# Engineering a minibinder against a DUF7718 domain-containing protein

The target was a bacterial DUF7718 domain-containing protein, possibly a single domain of it. Its binding site comprised an N-terminal loop, the β-strand that follows, and parts of another strand and a helix.

Target sequence: MTGIKEIKFIMMLTPGDRYCHKHIRFRGKVFSFVAQYETKLEGNWLPVVRYDTEHGFAHRDLFDKRGNKKKTPMFTEDYNEALTFAEYDIKSNWEIYKKAFLGGVGDEENN

Starting 81-residue minibinder: RERSPDAYPVVELEITIGDVIGTLTVFSDGTADLAITSDDPDDRAAILDAMLDTLEAAYRVLGSDALRQGYRVVREERYFR

The two are predicted to dock like this:
Amino acid sequence: MTGIKEIKFIMMLTPGDRYCHKHIRFRGKVFSFVAQYETKLEGNWLPVVRYDTEHGFAHRDLFDKRGNKKKTPMFTEDYNEALTFAEYDIKSNWEIYKKAFLGGVGDEENN
Amino acid sequence: RERSPDAYPVVELEITIGDVIGTLTVFSDGTADLAITSDDPDDRAAILDAMLDTLEAAYRVLGSDALRQGYRVVREERYFR
């Protein structure tokens, strides 16, 4: 059986921070994805920001260290574009997301 | 073939095409472990091509220096169809 590809990878950003990725692709089209930055806290890998298509549309979840999350829809319905943006946003901003996750209240302008 | 005793995984990749699964683990010292669940040359080529495509794309987005410098497979597990 051929045609459908499932791609999963984990890439270390630092020893305590990683990018986790999964997507299903057929004929160049992305049908589903998860793009997630995780940080290691007290021996456990915890999600900080996740872009995924779990509910039939692309969205972003922002987590706090207690596991609460805030969901925001992405504006594009093209999953190829959504995944590309998600990867870029995590590459560019994972440290900012980490600060907010750990409770950097009132200091977002300071990064 | 040898791996530094303090090396650790920096990339873990799994690709599935049909019922064929390929895995690649790249370590901090540039060595890698490879396994592909088929000995068929066409299946093997498809997995390896997808691995290279995925790593090149991930390198461009995420900028991993270990992937930019390449890797060297030092252990490969073989499976029978």

All structures and effects described here came from computation, and none was measured experimentally. Each mutant was compared with its parent, the best design up to that point.

At the start, the binder's first strand paired with the target strand: binder V10, E12, E14 and T16 formed backbone hydrogen bonds with target M12, I10, K8 and E6, respectively. The binder's first helix packed alongside.

## 1. L13H and G18Y

Together, L13H and G18Y made predicted binding much weaker. In the binder's first strand, H13 lay against target F9, as leucine had. In the following loop, G18 had only grazed target I4, whereas Y18 formed a backbone hydrogen bond with it. A polar histidine against the phenyl ring may have cost more than this bond returned, and the parent was kept.

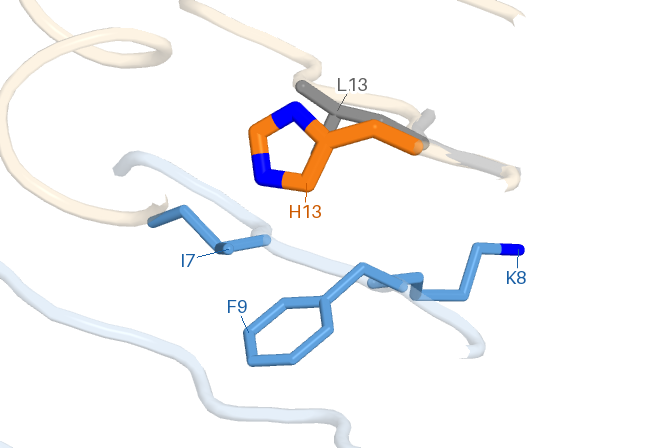
L13H near target I7, K8 and F9, with the old side chain in gray, the new one in orange and target residues in blue. Throughout, dashed lines are the polar contacts of just the one model drawn; the description keeps to bonds found in a majority of the models.

## 2. A58L and L67Y

The A58L/L67Y mutant had about the same predicted affinity as the parent and was set aside. Both positions lay in binder helices. L58 retained alanine's contact with target F9, while Y67 kept target M11 and also reached F9. However, binder V11 shifted from target M11 to F9, and binder T54 lost target I7 and F9. The extra bulk apparently just redistributed the packing.

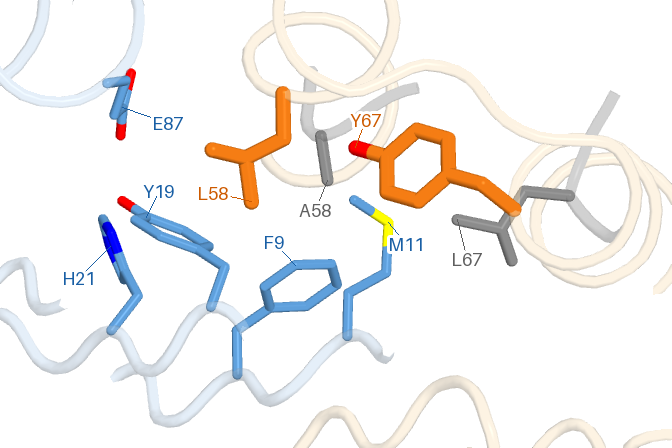
A58L and L67Y near target F9, M11, Y19, H21 and E87.

## 3. I15R and T54I

I15R with T54I was a loser by a wide margin in predicted binding, so the parent remained. The strand residue R15 still met target I7, but brought a charge to a hydrocarbon contact, a plausible penalty. In the helix, I54 kept target F9 and lost I7. Packing by binder V11, I17 and A58 also disappeared.

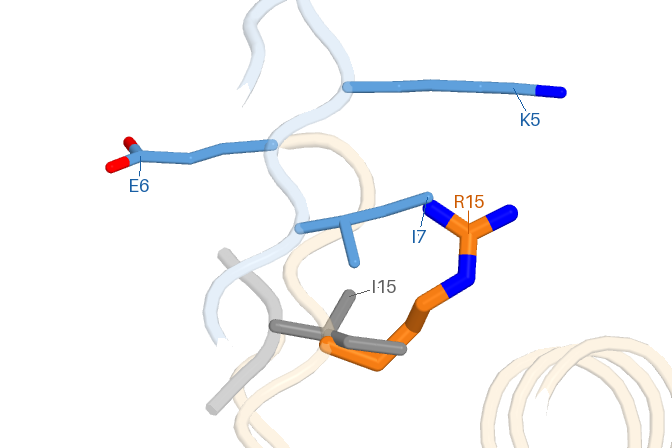
I15R near target K5, E6 and I7.

## 4. E12Y, E14W, G18M and T54E

With E12Y, E14W, G18M and T54E, the design was predicted to be a far poorer binder and was dropped. It could not be placed reliably on the target, so its contacts were unknown. In the parent, E12 and E14 paired with the target strand, E14 formed a salt bridge with target K8, and T54 touched target I7 and F9. Removing that bridge or putting a carboxylate beside those hydrophobic residues could have contributed.

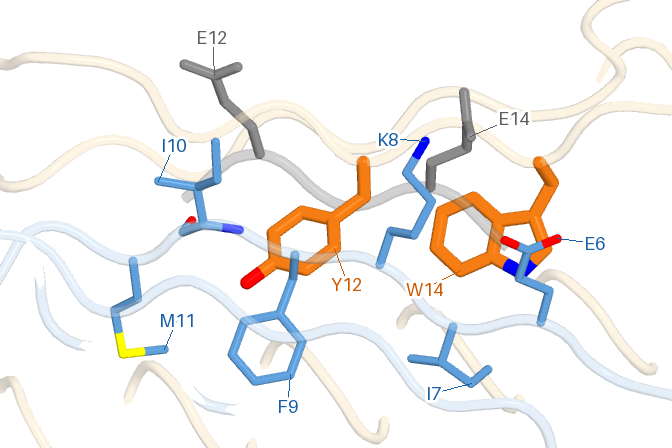
E14W and E12Y, with the mutant laid onto the parent's pose, beside target E6 through M11.

## 5. G18D and F80L

G18D and F80L were predicted to leave binding essentially unchanged, and neither was retained. Binder D18 gained a backbone hydrogen bond with target I4, while binder T54 lost target I7. Position 80, in the second helix, made no lasting contact before or after. The extra bond at the end of the strand pairing thus brought no evident benefit.

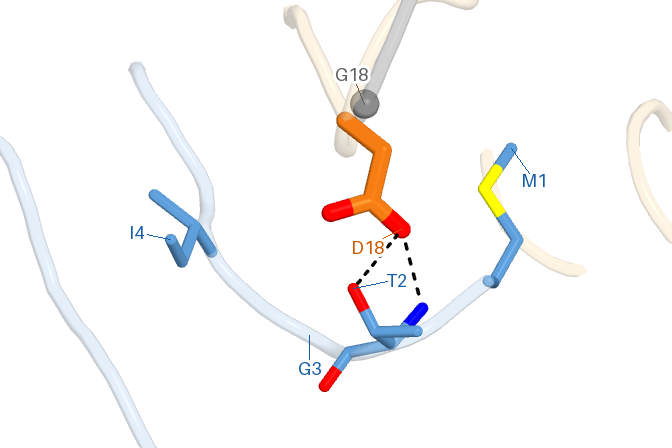
G18D near target M1, T2, G3 and I4.

## 6. V10L, E12M, I17Y and L62R

V10L, E12M, I17Y and L62R reinforced the modelled interaction, and this mutant became the parent. Binder L10 and M12 preserved the backbone pairing, and the methionine added hydrophobic contact with target I10. Where I17 had touched only target K5, the longer Y17 also reached G3 and hydrogen-bonded to the backbone of target M1.

In the helix, R62 kept target M11 but exchanged Y19 and K91 for target L13, including a hydrogen bond to its backbone. Binder V61 picked up target Y19. The gain could not be assigned to any one mutation.

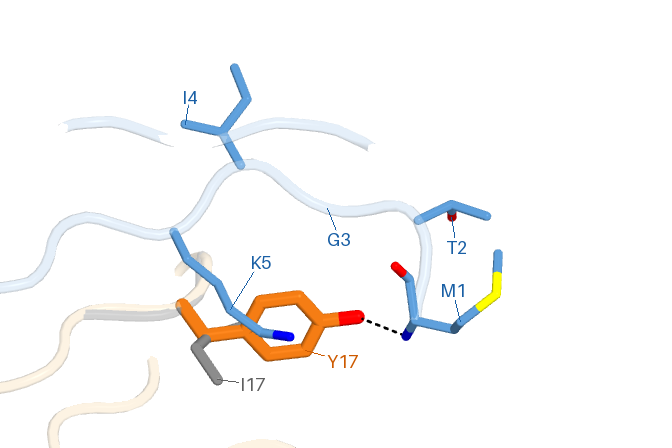
I17Y near target M1 through K5.

## 7. L10D and M12L

L10D and M12L made no appreciable difference to predicted binding and were not adopted. Both positions kept their backbone hydrogen bonds, to target M12 and I10 respectively. Side-chain packing against target I10 was lost, while binder G18 gained a backbone bond with target I4. Strand pairing uses main-chain atoms, which probably explained why even aspartate was tolerated.

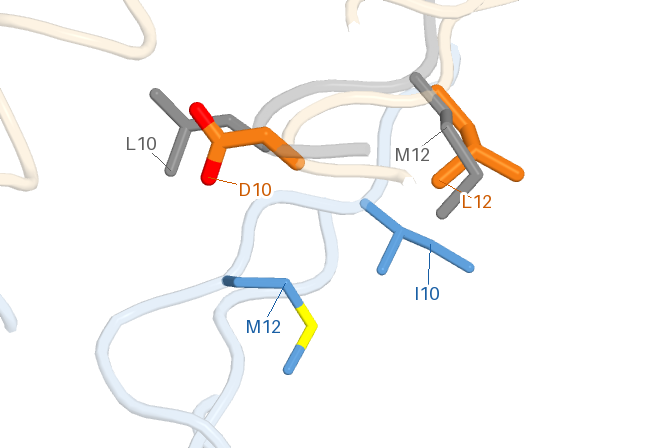
M12L and L10D near target I10 and M12.

## 8. L13W and A57N

The L13W/A57N mutant showed a large loss of predicted affinity and was discarded. Binder W13 still touched target F9, and helix position 57 had no persistent target contact in either form, so the contacts alone did not explain the loss. Both histidine and tryptophan had now accompanied large losses at position 13, suggesting a need for leucine's size and shape. Asparagine may also have destabilized the helix.

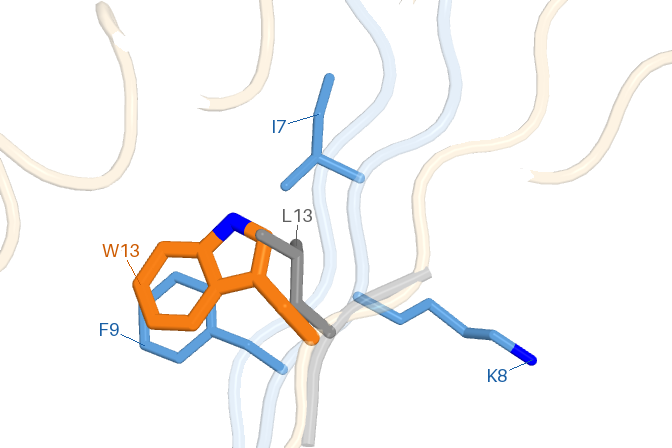
L13W near target I7, K8 and F9.

## 9. V11F and R62F

V11F with R62F was a winner in predicted binding and became the new parent. Binder V11 had touched target M11, whereas F11 spanned both F9 and M11. Binder F62 gave up arginine's contacts with target L13 and settled against M11, Y19 and K91. These target residues offered a thioether, a ring and a methylene chain, all plausible partners for a phenyl group.

Binder V61 traded target Y19 for Y88, and binder L67 gained target M11. Binder T54 and A58 lost their packing against target I7 and F9, respectively.

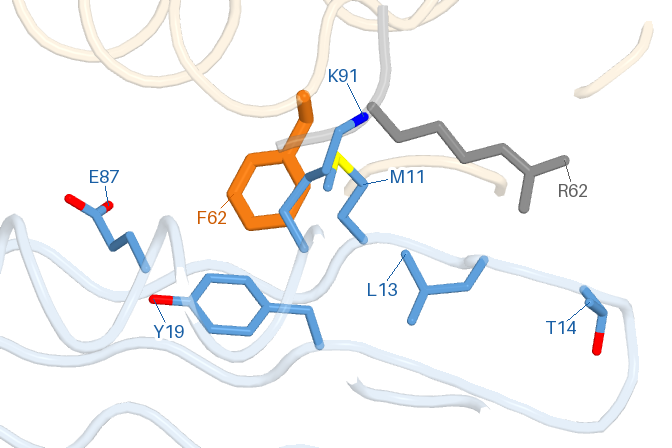
R62F near target M11, L13, Y19 and K91.

## 10. M12E, Y17I, T37S and Y71L

A binder carrying M12E, Y17I, T37S and Y71L was expected to be on par with the parent, which was kept. Binder E12 held its backbone bond to target I10 but lost the side-chain contact. Binder I17 retained target K5 while releasing M1, T2 and G3. Positions 37 and 71 had no stable target contacts. The additional contacts of binder M12 and Y17 seemed dispensable here.

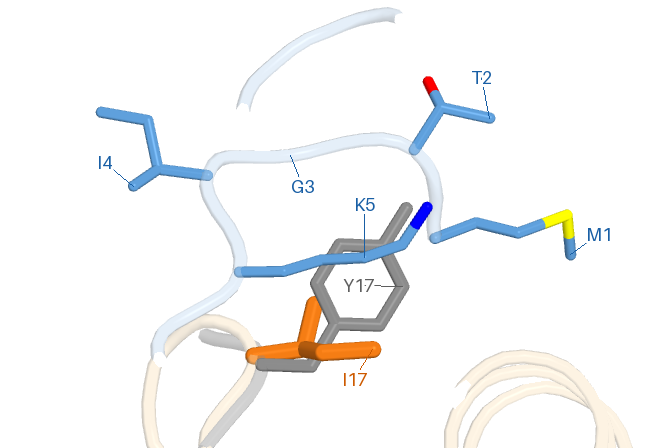
Y17I near target M1 through K5.

## 11. L10N, F11P, E14Q and Y17K

L10N, F11P, E14Q and Y17K were predicted to leave a much poorer binder, and none was carried forward. The binder shifted on the target: N10, P11 and K17 made no sustained contacts, and Q14 merely brushed target K8. Binder M12 and I15 lost target I10 and I7. New contacts, including a salt bridge from binder D53 to target K5, did not compensate. Proline, with its constrained backbone and missing amide hydrogen, was the likeliest disruptor of the strand, although it was not tested alone.

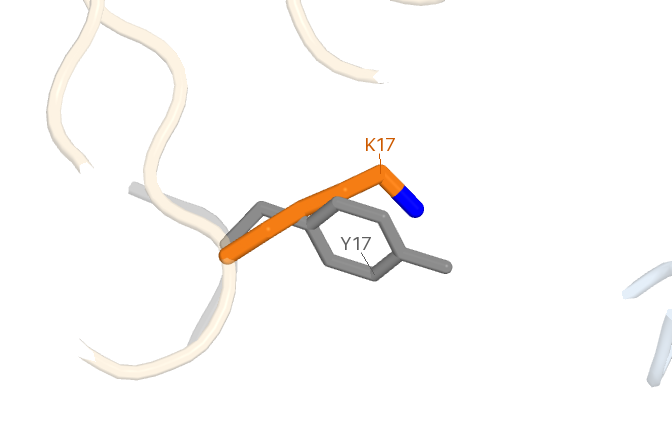
Y17K, with the parent laid onto the new pose and no target residue close enough to be drawn.

## 12. L10M, F11V, T16H and V20L

L10M, F11V, T16H and V20L left the computed strength of the interaction largely undisturbed, and the parent stood. Binder M10 reproduced leucine's contacts with target M12, and H16 kept the backbone bond to target E6. Binder V11 lost target F9, L20 in the second strand lost target M1, and Y17 loosened its hold on the target's N-terminus. The ring at position 11 therefore appeared nonessential.

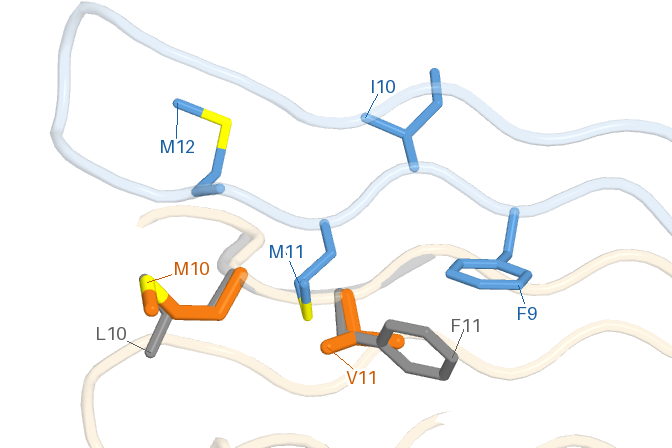
L10M and F11V near target F9, I10, M11 and M12.

## 13. M12E and Y17I

M12E and Y17I made predicted binding neither clearly stronger nor weaker and were not kept. Binder E12 retained only its backbone bond to target I10. Binder I17 touched target M1 and K5, but lacked tyrosine's hydrogen bond and its contacts with T2 and G3. This pair restored two starting residues, showing that the current parent did not depend on those mutations from mutant 6.

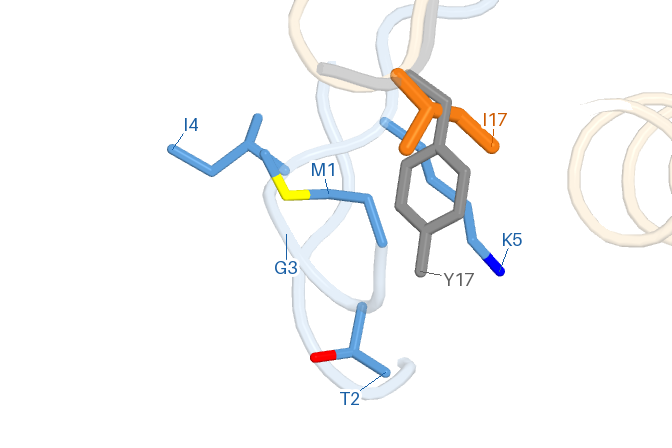
Y17I beside target M1, T2, G3, I4 and K5.

## 14. Y17M and V20L

The Y17M/V20L mutant gave approximate parity in predicted affinity, leaving the parent in place. Binder M17 touched only target K5, and L20 lost valine's contact with target M1. The target's N-terminal loop again seemed to contribute little, perhaps because chain ends tend to be mobile.

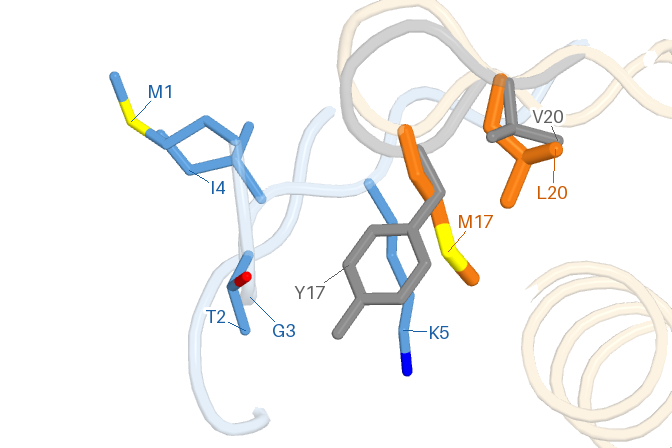
Y17M and V20L near target M1 through K5.

## 15. F11M, I15E, D43G and A58S

The combination of F11M, I15E, D43G and A58S was a loser in predicted binding and was rejected. Binder M11 kept target F9 and M11, E15 still met target I7, and S58, like alanine, only skimmed target F9. Binder G43 and Y17 lost target M1, while binder L10, M12 and E14 gained packing along the target strand. As in mutant 3, a charge beside target I7 was a reasonable suspect, although glycine and serine could also have weakened the first helix.

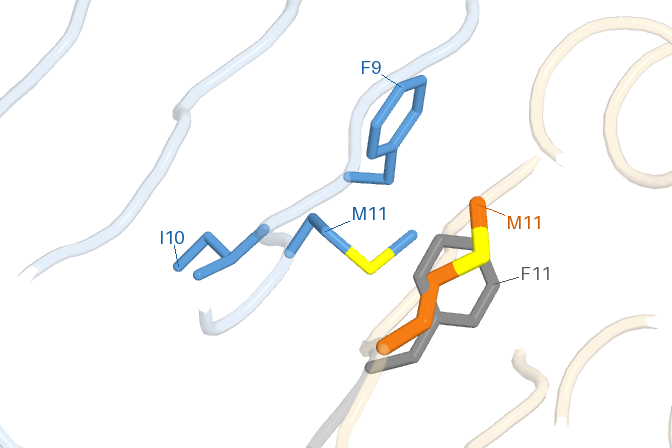
F11M near target F9, I10 and M11.

## 16. F11V and D43W

With F11V and D43W, the design was expected to bind about as well as the parent, which was retained. Binder V11 kept target M11 but lost F9, and W43 touched target M1, as aspartate had. This second tolerated return to valine pointed to R62F as the likelier source of the gain in mutant 9, although other mutations accompanied both reversions.

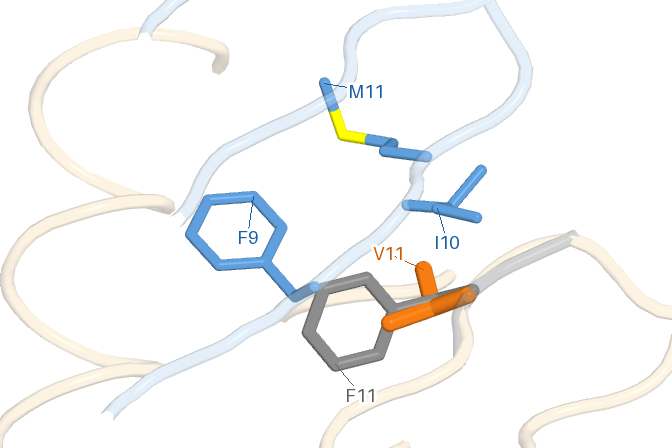
F11V near target F9, I10 and M11.

## 17. T16K, Y17I, D43M and S64M

T16K, Y17I, D43M and S64M were predicted to leave affinity about the same and were not adopted. Binder K16 kept the backbone bond to target E6 and added side-chain packing. The loop residue M64 made fuller contact with target M11 than serine had, and binder E14 gained packing against target K8. Binder I17 and M43 lost the target's N-terminal loop. These changes were evidently either minor or mutually offsetting.

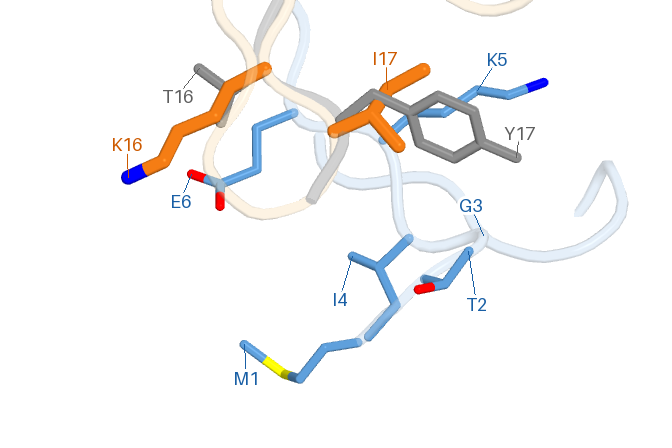
Y17I and T16K near target M1 through E6.

## The final design and the target's preferences

The best design was mutant 9, which differed from the start by V10L, V11F, E12M, I17Y and L62F. It was predicted to bind far better than the starting design, and its interface was modelled with confidence.

Final sequence: RERSPDAYPLFMLEITYGDVIGTLTVFSDGTADLAITSDDPDDRAAILDAMLDTLEAAYRVFGSDALRQGYRVVREERYFR

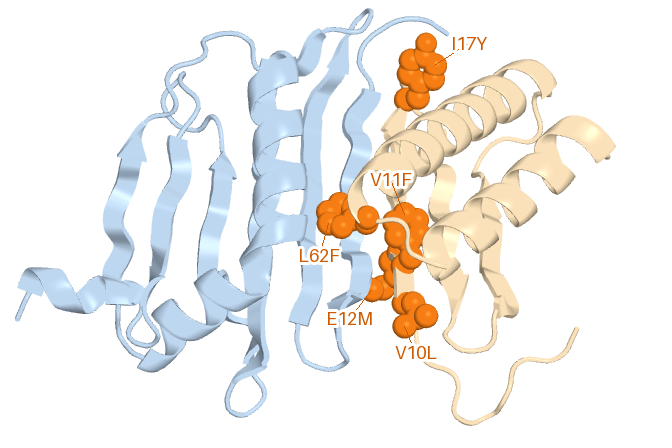
The whole final complex, with the target in pale blue, the binder in pale orange and side chains that differ from the start as orange spheres.

The predictions favored an intact binder strand, paired through positions 10, 12, 14 and 16 with target M12, I10, K8 and E6. Positions 10, 12 and 16 accepted both charged and uncharged side chains. Binder E14 was replaced only in mutants that fared much worse, so glutamate remained the cautious choice.

Beside this pairing, they favored hydrophobic packing: binder L13 against target F9, I15 against target I7, and valine or phenylalanine at position 11 against target M11. From the binder helix, T54 met target F9, V61 met target E87, Y88 and K91, and F62 lay against target M11, Y19 and K91. Tyrosine, isoleucine and methionine all served at position 17 against target K5, while reaching the N-terminal loop offered little.

Because every mutant carried several mutations, the liabilities remained inferences. The predictions argued against proline in the pairing strand, histidine or tryptophan at binder position 13, and a charge of either sign at binder position 15.